The target is a DNA-binding transcriptional regulator of the MarR family, from Actinomycetes.

Target sequence: MRKEAEHARIDDQLCFALYSASLAVSGAYRAMLKQHGLTYPQYLAMLALWERDGCSVAELGSALRLESSTLSPMLKRLEALTLVSRRRSRDDERVTLLTVTPRGWLLEAAVTPVREEIESSTGLDAEAFAALRESLFVLRDRFA

Starting nanobody and first template, numbered sequentially along the chain: EVQLVESGGGLVQAGGSLRLSCVASGILSTTRGNAWYRQPPGNERDWVATIAGDETMYADSVKGRFTVSRDNAKNTLYLQMNSLEPEDTATYYCWDSRYRIWGQGTLVTVSS

Predicted structure:
Amino acid sequence: MRKEAEHARIDDQLCFALYSASLAVSGAYRAMLKQHGLTYPQYLAMLALWERDGCSVAELGSALRLESSTLSPMLKRLEALTLVSRRRSRDDERVTLLTVTPRGWLLEAAVTPVREEIESSTGLDAEAFAALRESLFVLRDRFA
Amino acid sequence: EVQLVESGGGLVQAGGSLRLSCVASGILSTTRGNAWYRQPPGNERDWVATIAGDETMYADSVKGRFTVSRDNAKNTLYLQMNSLEPEDTATYYCWDSRYRIWGQGTLVTVSS
């Protein structure tokens, strides 16, 4: 049965599903993040740093899957907002370490209810939420 | 398993004061955030106040009336609530960034 490819319809395309879902989710965060002067990529960087305070710039880049050319101006902005500070490692002065400032920790607390509300708005229970997230990571890793 | 236990809630008349306490069973960070939230009856949980290091930040609705503080020797977070209004009626929850946990809440009722 090769009569007509369902690939012609945009709603059958995995690429469109990912694109439209990403726009919808990032859009849900943008209104809240605007109140705090953050872009969505800057918020993702803070998420990583709240989990791994004291990590290196290289480790952050790996976690976010970002090149240094994208990461460097992002970190400059986070420093200008007084959310993150940079220092050289005591063990290797060529390594730059990232520390969340007190203002950066204040931000985590302020945004936590909005993140929880957005996650609740998916309508997914904890098991389904985790399964969806895992499926997306499996897909991501196949194209890495 | 670290737990947060709030206390100090109760019934108070408008214009009154209460001090809430939140005792952690584990060691609180001296730099990471601790926060108070509240959930008014039938409404969503709202952020109230945060302390991180020696800095504090407050929701506009409570600025000048509420003070958050932390006693690291006692692993305790406090919320001093002054000039209470009926709109402050809510269950108050503490939150810890280090352990990413919530307390069970303490009810504050402000009567007019």
């Amino acid at each position: 049965m090769r009569k007509e490819a369902e690939h012609a319809r945009i709603d059958d395309q995995l690429c469109f599903a990912l694109y439209s879902a990403s726009l919808a989710v990032s859009g849900a965060y943008r209104a809240m993040l605007k109140q705090h002067g953050l872009t969505y990529p800057q918020y993702l960087a803070m998420l990583a740093l709240w989990e791994r305070d004291g990590c290196s710039v290289a480790e952050l880049g790996s976690a976010l899957r970002l090149e240094s050319s994208t990461l460097s101006p992002m970190l400059k902005r986070l420093e200008a907002l007084t959310l993150v500070s940079r220092r050289r490692s005591r063990d290797d002065e060529r390594v730059t370490l990232l520390t969340v400032t007190p203002r950066g920790w204040l931000l985590e607390a302020a945004v936590t209810p909005v993140r929880e509300e957005i996650e609740s708005s998916t309508g997914l229970d904890a098991e389904a939420f985790a399964a969806l997230r895992e499926s997306l990571f499996v897909l991501r890793d196949r194209f890495a | 398993e670290v737990q947060l236990v709030e206390s100090g809630g109760g019934l108070v008349q408008a214009g009154g004061s209460l001090r809430l306490s939140c005792v952690a069973s584990g060691i609180l960070s001296t730099t990471r955030g601790n926060a108070w939230y509240r959930q008014p009856p039938g409404n969503e949980r709202d952020w109230v106040a945060t302390i991180a290091g020696d800095e504090t930040m407050y929701a506009d609705s409570v600025k000048g009336r509420f003070t958050v503080s932390r006693d690291n020797a006692k692993n305790t977070l406090y919320l001093q609530m002054n000039s209470l209004e009926p709109e402050d009626t809510a269950t108050y929850y503490c939150w810890d960034s280090r352990y990413r946990i919530w307390g069970q809440g303490t009810l504050v009722t402000v009567s007019s």

All structures and outcomes here are model predictions, not experimental measurements.

## Trial 1

Is the Ala35Ser, Ser97Ile variant worth synthesizing for tighter binding? Likely yes: it is predicted to bind better and becomes the template. In CDR1, Ser35 turns a faint contact with target Ala109 into a hydrogen bond to its backbone. In CDR3, Ile97 trades a hydrogen bond to target Glu108 for packing against Glu108 and Ala109. The pose shifts, moving binder Tyr37's hydrogen bond from the backbone of target Ala109 to that of Ala110. Either edit could be responsible.

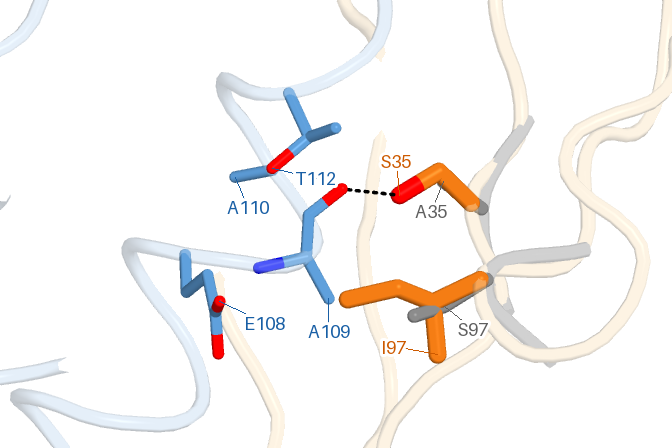
Ala35Ser and Ser97Ile beside target Glu108, Ala109, Ala110 and Thr112, with old side chains gray, new ones orange and target residues blue. These views use one predicted model apiece and draw its polar contacts as dashes; some don't hold up in repeat predictions, and the text doesn't count them.

## Trial 2

Where does the Gly33Tyr, Thr56Ala variant land relative to the template? Far below it in predicted binding. In CDR1, Gly33 only grazes target Ala109, whereas Tyr33 packs against target Trp105, Glu108 and Ala109 and hydrogen-bonds to Glu108. CDR2 position 56 makes little contact either way. The binder shifts and its Ser35 and Tyr37 lose their hydrogen bonds, which probably outweighs the new contacts.

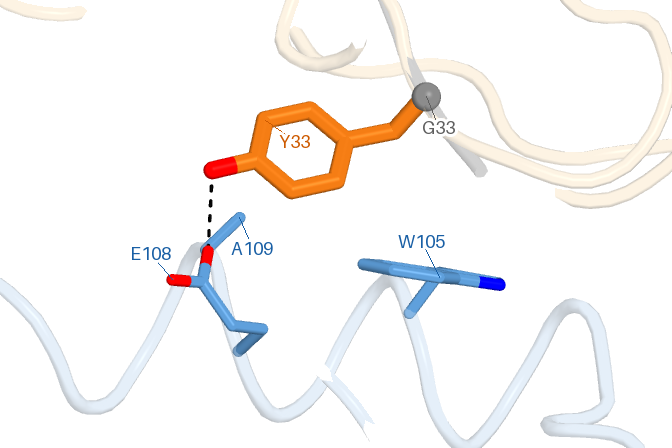
Gly33Tyr with target Trp105, Glu108 and Ala109.

## Trial 3

Do Trp95Met and Ile97His weaken or strengthen the association? They are predicted to weaken it greatly, leaving no reliable pose. In the template's CDR3, Trp95 covers target Ala109, Thr112 and Pro113, alongside Ile97. Losing a broad ring and introducing a polar one may break up this nonpolar patch.

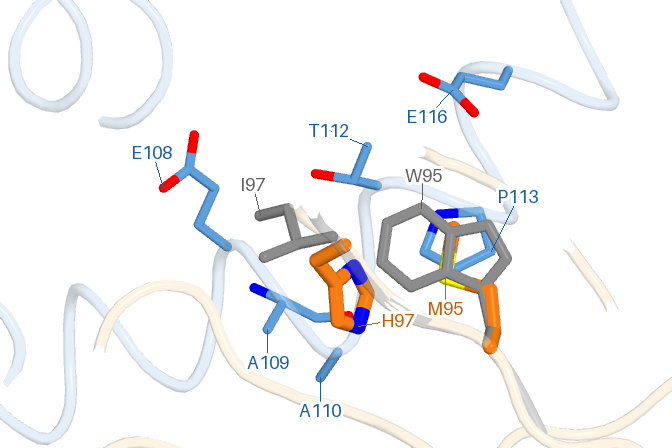
Trp95Met and Ile97His near target Glu108, Ala109, Thr112 and Pro113.

## Trial 4

What do Thr50Phe and Met57Phe do to binding? They severely impair it in the model. Both CDR2 positions still contact target Leu106, but Phe50 exchanges target Ala110 for Trp105, and Phe57 exchanges target Leu107 for Pro102. The rigid rings may push the binder out of place, since its Ser35 and Tyr37 hydrogen bonds disappear.

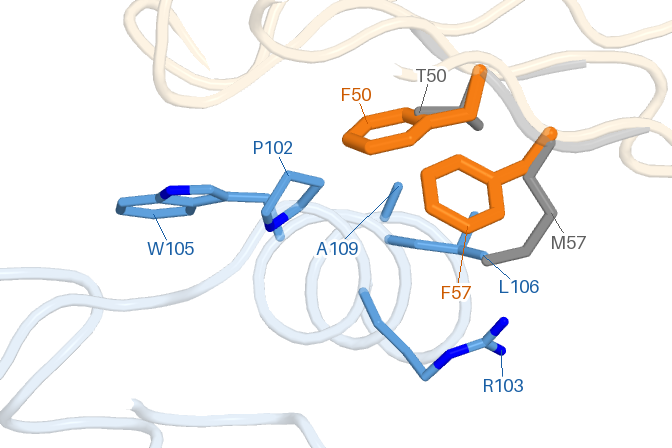
Thr50Phe and Met57Phe with target Pro102, Arg103, Trp105, Leu106 and Ala109.

## Trial 5

Suppose Gly33Phe and Arg100Glu were present: would the nanobody be a poorer binder? Yes, a far poorer one by prediction, and its placement is uncertain. The template's CDR3 Arg100 lies near target Arg115 but forms a salt bridge with target Glu116, which glutamate would repel. Phe33 also adds bulk where glycine has none, so both edits are suspects.

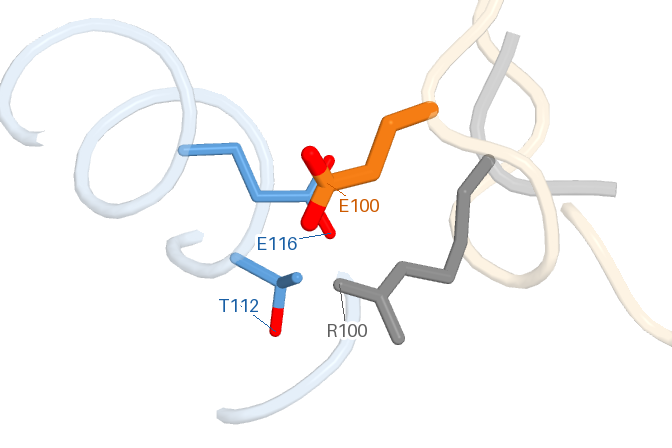
Arg100Glu near target Thr112 and Glu116.

## Trial 6

Would the Met57Tyr, Ile97Val variant be worth making? No, it is expected to bind much worse, and no dependable pose emerges. The template's flexible Met57 lies against target Arg103, Leu106 and Leu107, where a stiff ring may fit poorly. Valine also offers less surface than Ile97 to target Glu108 and Ala109.

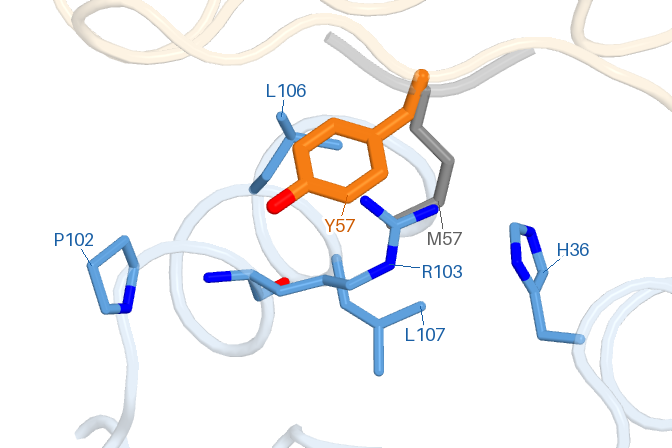
Met57Tyr near target Arg103, Leu106 and Leu107.

## Trial 7

How does Thr50Ser compare with the template? It ranks above it in predicted binding and is carried forward. Dropping a methyl group keeps the contacts with target Leu106 and Ala110 but gives up Ala109, while binder Glu55 gains packing against target Arg103. The smaller residue may let CDR2 settle more comfortably on the helix.

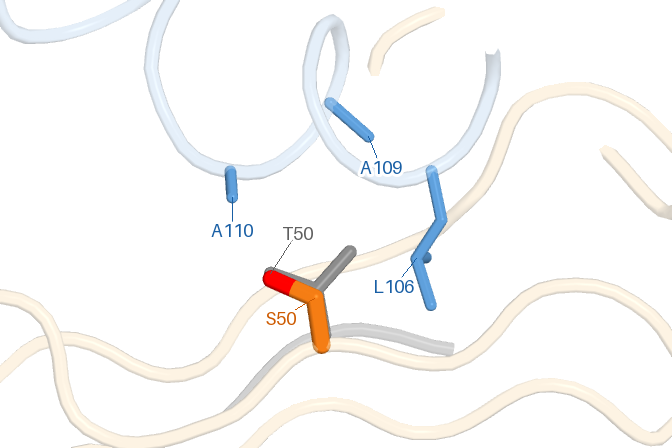
Thr50Ser with target Leu106, Ala109 and Ala110.

## Trial 8

Does Ser35Thr strengthen or weaken the association? Neither, according to the prediction, so the template keeps Ser35. Both residues hydrogen-bond to the backbone of target Ala109, suggesting that the hydroxyl matters and an extra methyl is merely tolerated.

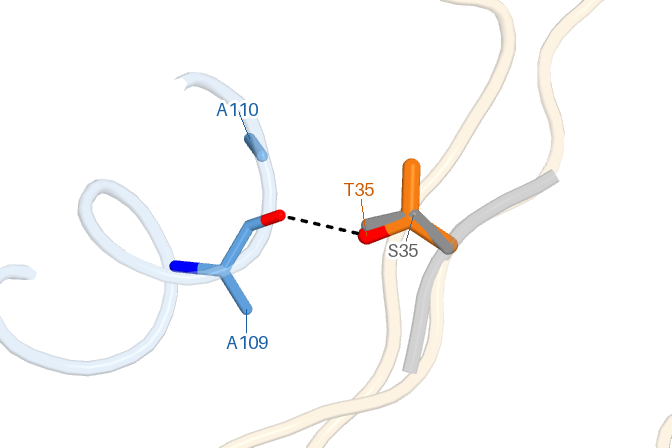
Ser35Thr with target Ala109 and Ala110.

## Trial 9

How do Ala59Tyr and Trp95Ile affect binding? They greatly reduce predicted binding. In CDR2, Tyr59 packs against target Gln35, which alanine hardly reaches. Ile95, however, keeps only Pro113 of the three target residues under tryptophan. Binder Ile97 picks up target Thr112 and Pro113, but probably cannot replace the large ring.

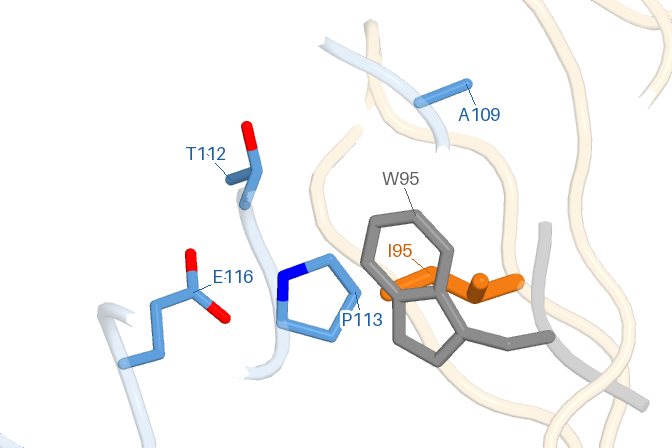
Trp95Ile with target Ala109, Thr112, Pro113 and Glu116.

## Trial 10

With Gly33Arg in place, would binding be poorer? Yes, it is predicted to be far poorer, with no trustworthy pose. Gly33 sits just at the edge of target Ala109. A long, charged side chain may not fit there, or the loop may need glycine's flexibility.

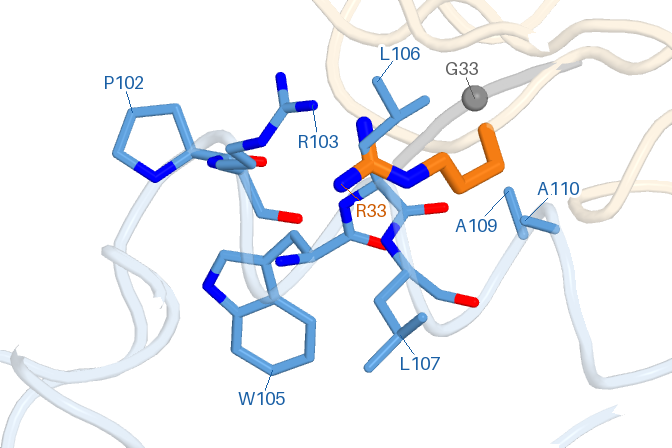
Gly33Arg near target Trp105, Leu106 and Ala109.

## Trial 11

Is the Ala52Ile, Ile97Met variant a candidate for synthesis? No, its predicted binding is much worse, and the model cannot place it with confidence. CDR2 Ala52 only brushes target Leu106, and isoleucine might crowd that spot. Methionine may also match target Glu108 and Ala109 less well than branched Ile97 does.

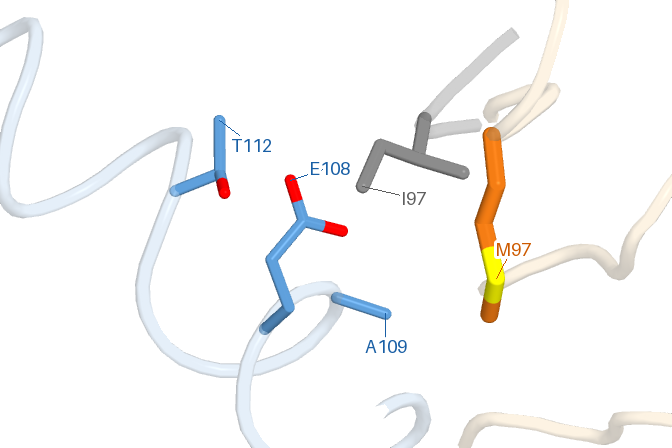
Ile97Met near target Glu108, Ala109 and Thr112.

## Trial 12

Where does Gly33Ala fall relative to the template? Far below it in computed binding. Ala33 gains contact with target Trp105, but the pose shifts: binder Ser35 loses its hydrogen bond, and binder Tyr37 switches from the backbone of target Ala110 to that of Ala109. Since even a methyl does this, the template's pose appears to require glycine here.

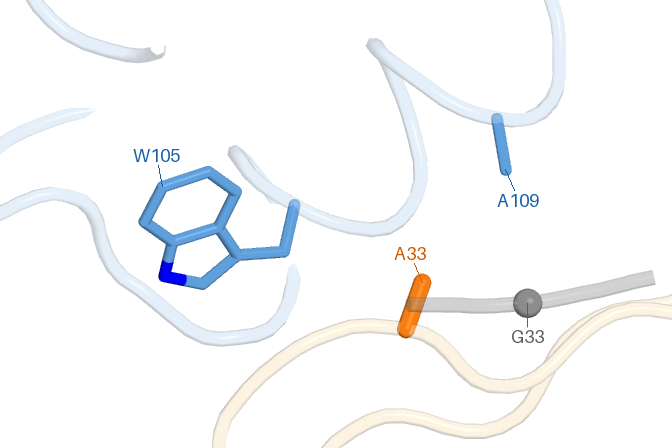
Gly33Ala with target Trp105 and Ala109.

## Trial 13

Do Met57Asp and Arg100Lys loosen or tighten the association? They loosen it in the prediction. Asp57 forms a salt bridge with target Arg103 and still touches Leu106, but loses Leu107. Lys100 loses the salt bridge to target Glu116 while staying near the like-charged Arg115. The new ion pair apparently does not repay these losses.

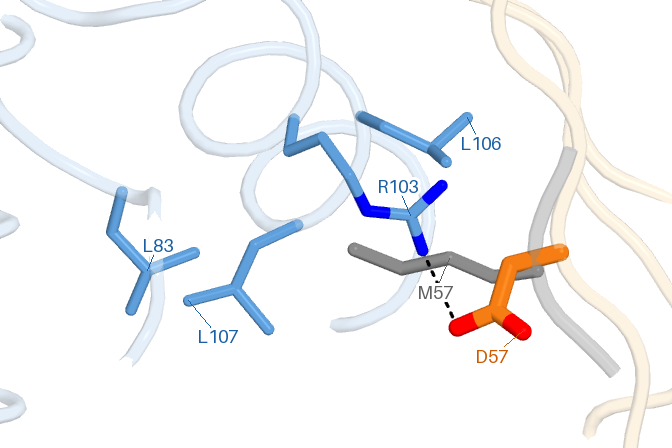
Met57Asp with target Arg103, Leu106 and Leu107.

## Trial 14

What does Ile97His alone do to binding? It sharply impairs modelled binding. Histidine still touches target Ala109 and hydrogen-bonds to Glu108 instead of packing against it. The pose shifts, costing binder Arg32 its salt bridge with target Glu108, Ser35 its hydrogen bond, and Tyr37 its bond to target Ala110. Nonpolar packing at 97 seems to hold this arrangement together.

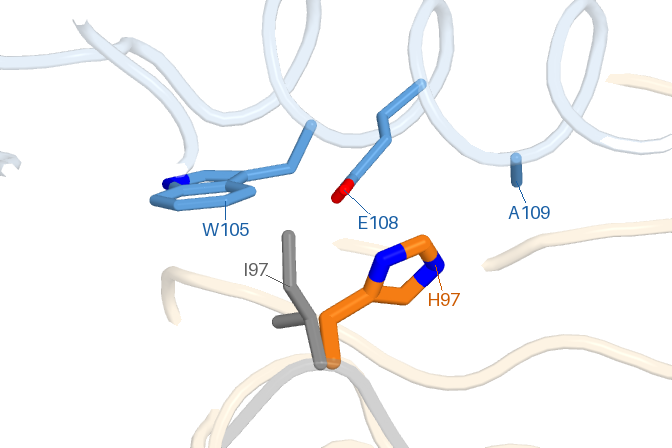
Ile97His with target Trp105, Glu108 and Ala109.

## Trial 15

Suppose Ser50Trp were present: would binding suffer? Yes, severely in the prediction, which finds no convincing pose. Ser50 lies against target Leu106 and Ala110, and that space probably cannot hold an indole ring.

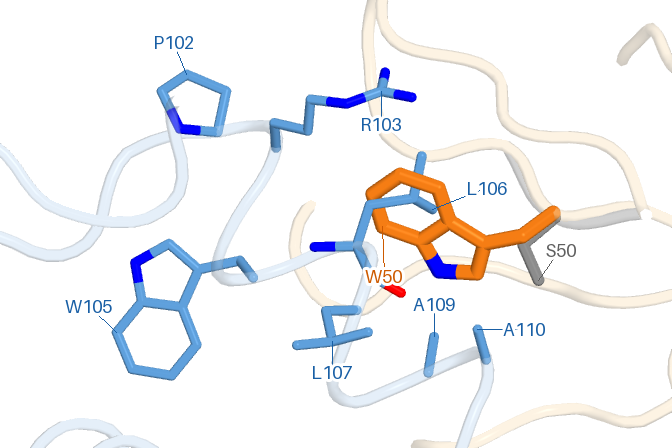
Ser50Trp near target Leu106, Ala109 and Ala110.

## Trial 16

Is the Asn34Ser, Gly53Ala variant worth synthesizing? Likely yes: predicted binding improves, and it becomes the template. CDR1 position 34 only skims target Ala109 before and after, and CDR2 position 53 makes no consistent contact. Binder Ile97 gains packing against target Thr112, but the edited residues' own contacts do not explain the result.

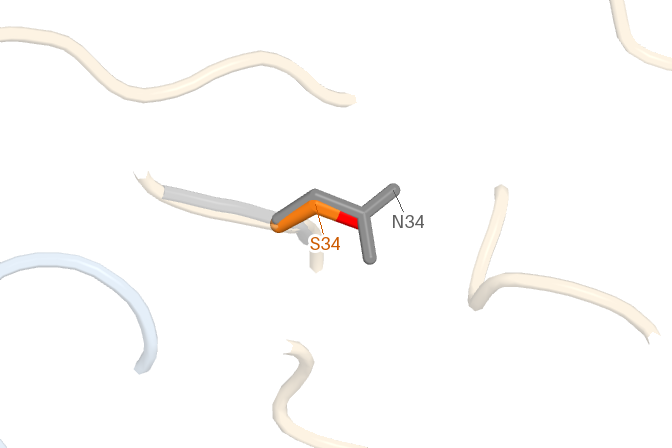
Asn34Ser, with no target residue close enough to be drawn.

## Trial 17

Where does the Ser50Thr, Ile97Ser variant stand against the template? Far below it in predicted binding. Both edits restore starting residues. Thr50 adds target Ala109 to its Leu106 contact, while Ser97 swaps packing on target Glu108, Ala109 and Thr112 for a hydrogen bond to Glu108 and contact with Trp105. The binder slips toward its starting pose and Ser35 loses its hydrogen bond, so that serine seems insufficient by itself to hold the newer pose.

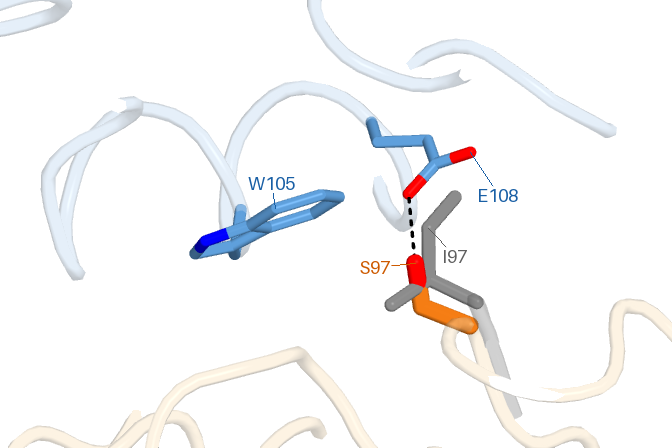
Ile97Ser with target Trp105 and Glu108.

## Trial 18

Do Ser35Leu and Ser50Asp weaken or strengthen the association? They are predicted to weaken it greatly, and the pose is left unresolved. Leucine lacks the hydroxyl that bonds to the backbone of target Ala109, and aspartate would put a charge beside nonpolar target Leu106. Either could be costly.

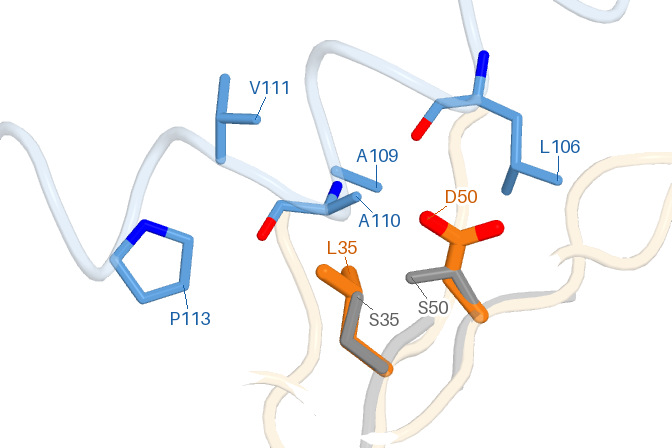
Ser35Leu and Ser50Asp near target Leu106, Ala109 and Ala110.

## What the target wants

The best design comes from trial 16 and carries Asn34Ser, Ala35Ser, Thr50Ser, Gly53Ala and Ser97Ile. It has a confidently modelled interface and is predicted to bind far better than the start.

Final sequence: EVQLVESGGGLVQAGGSLRLSCVASGILSTTRGSSWYRQPPGNERDWVASIAADETMYADSVKGRFTVSRDNAKNTLYLQMNSLEPEDTATYYCWDIRYRIWGQGTLVTVSS

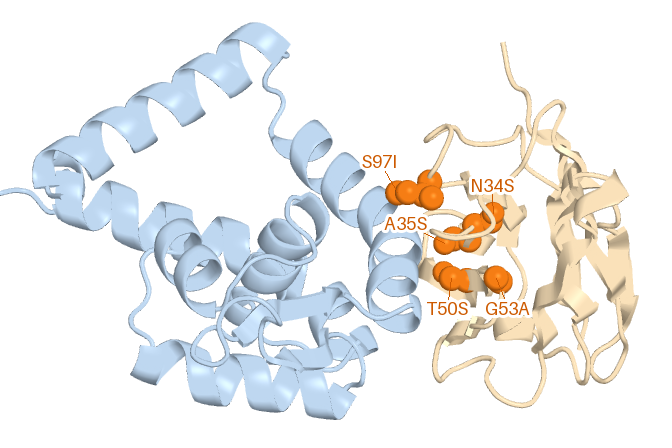
The final complex, with the target pale blue, the binder pale orange and side chains that differ from the start as orange spheres.

The predictions favor a close fit along the target's helical stretch from Pro102 to Glu116. At its center, the backbone of target Ala109 takes a hydrogen bond from serine or threonine at binder position 35, and that of Ala110 takes one from binder Tyr37. Beside these, binder Trp95 and Ile97 supply a broad ring and a branched nonpolar chain across target Glu108, Ala109, Thr112 and Pro113.

Around target Leu106, the predictions prefer a small serine at binder position 50 and a flexible methionine at 57, although position 57 is only ever edited together with another. Salt bridges flank this core, joining binder Arg32, Glu55 and Arg100 to target Glu108, Arg103 and Glu116, respectively. Binder Ser34 and Ala53 are favored as a pair, for unclear reasons.

The predictions argue against replacing binder Gly33, adding bulk at 50, putting polar residues at 97 and, less certainly, shrinking Trp95 or changing Arg100. Above all, they disfavor extra contacts gained at the expense of the hydrogen bonds from binder Ser35 and Tyr37.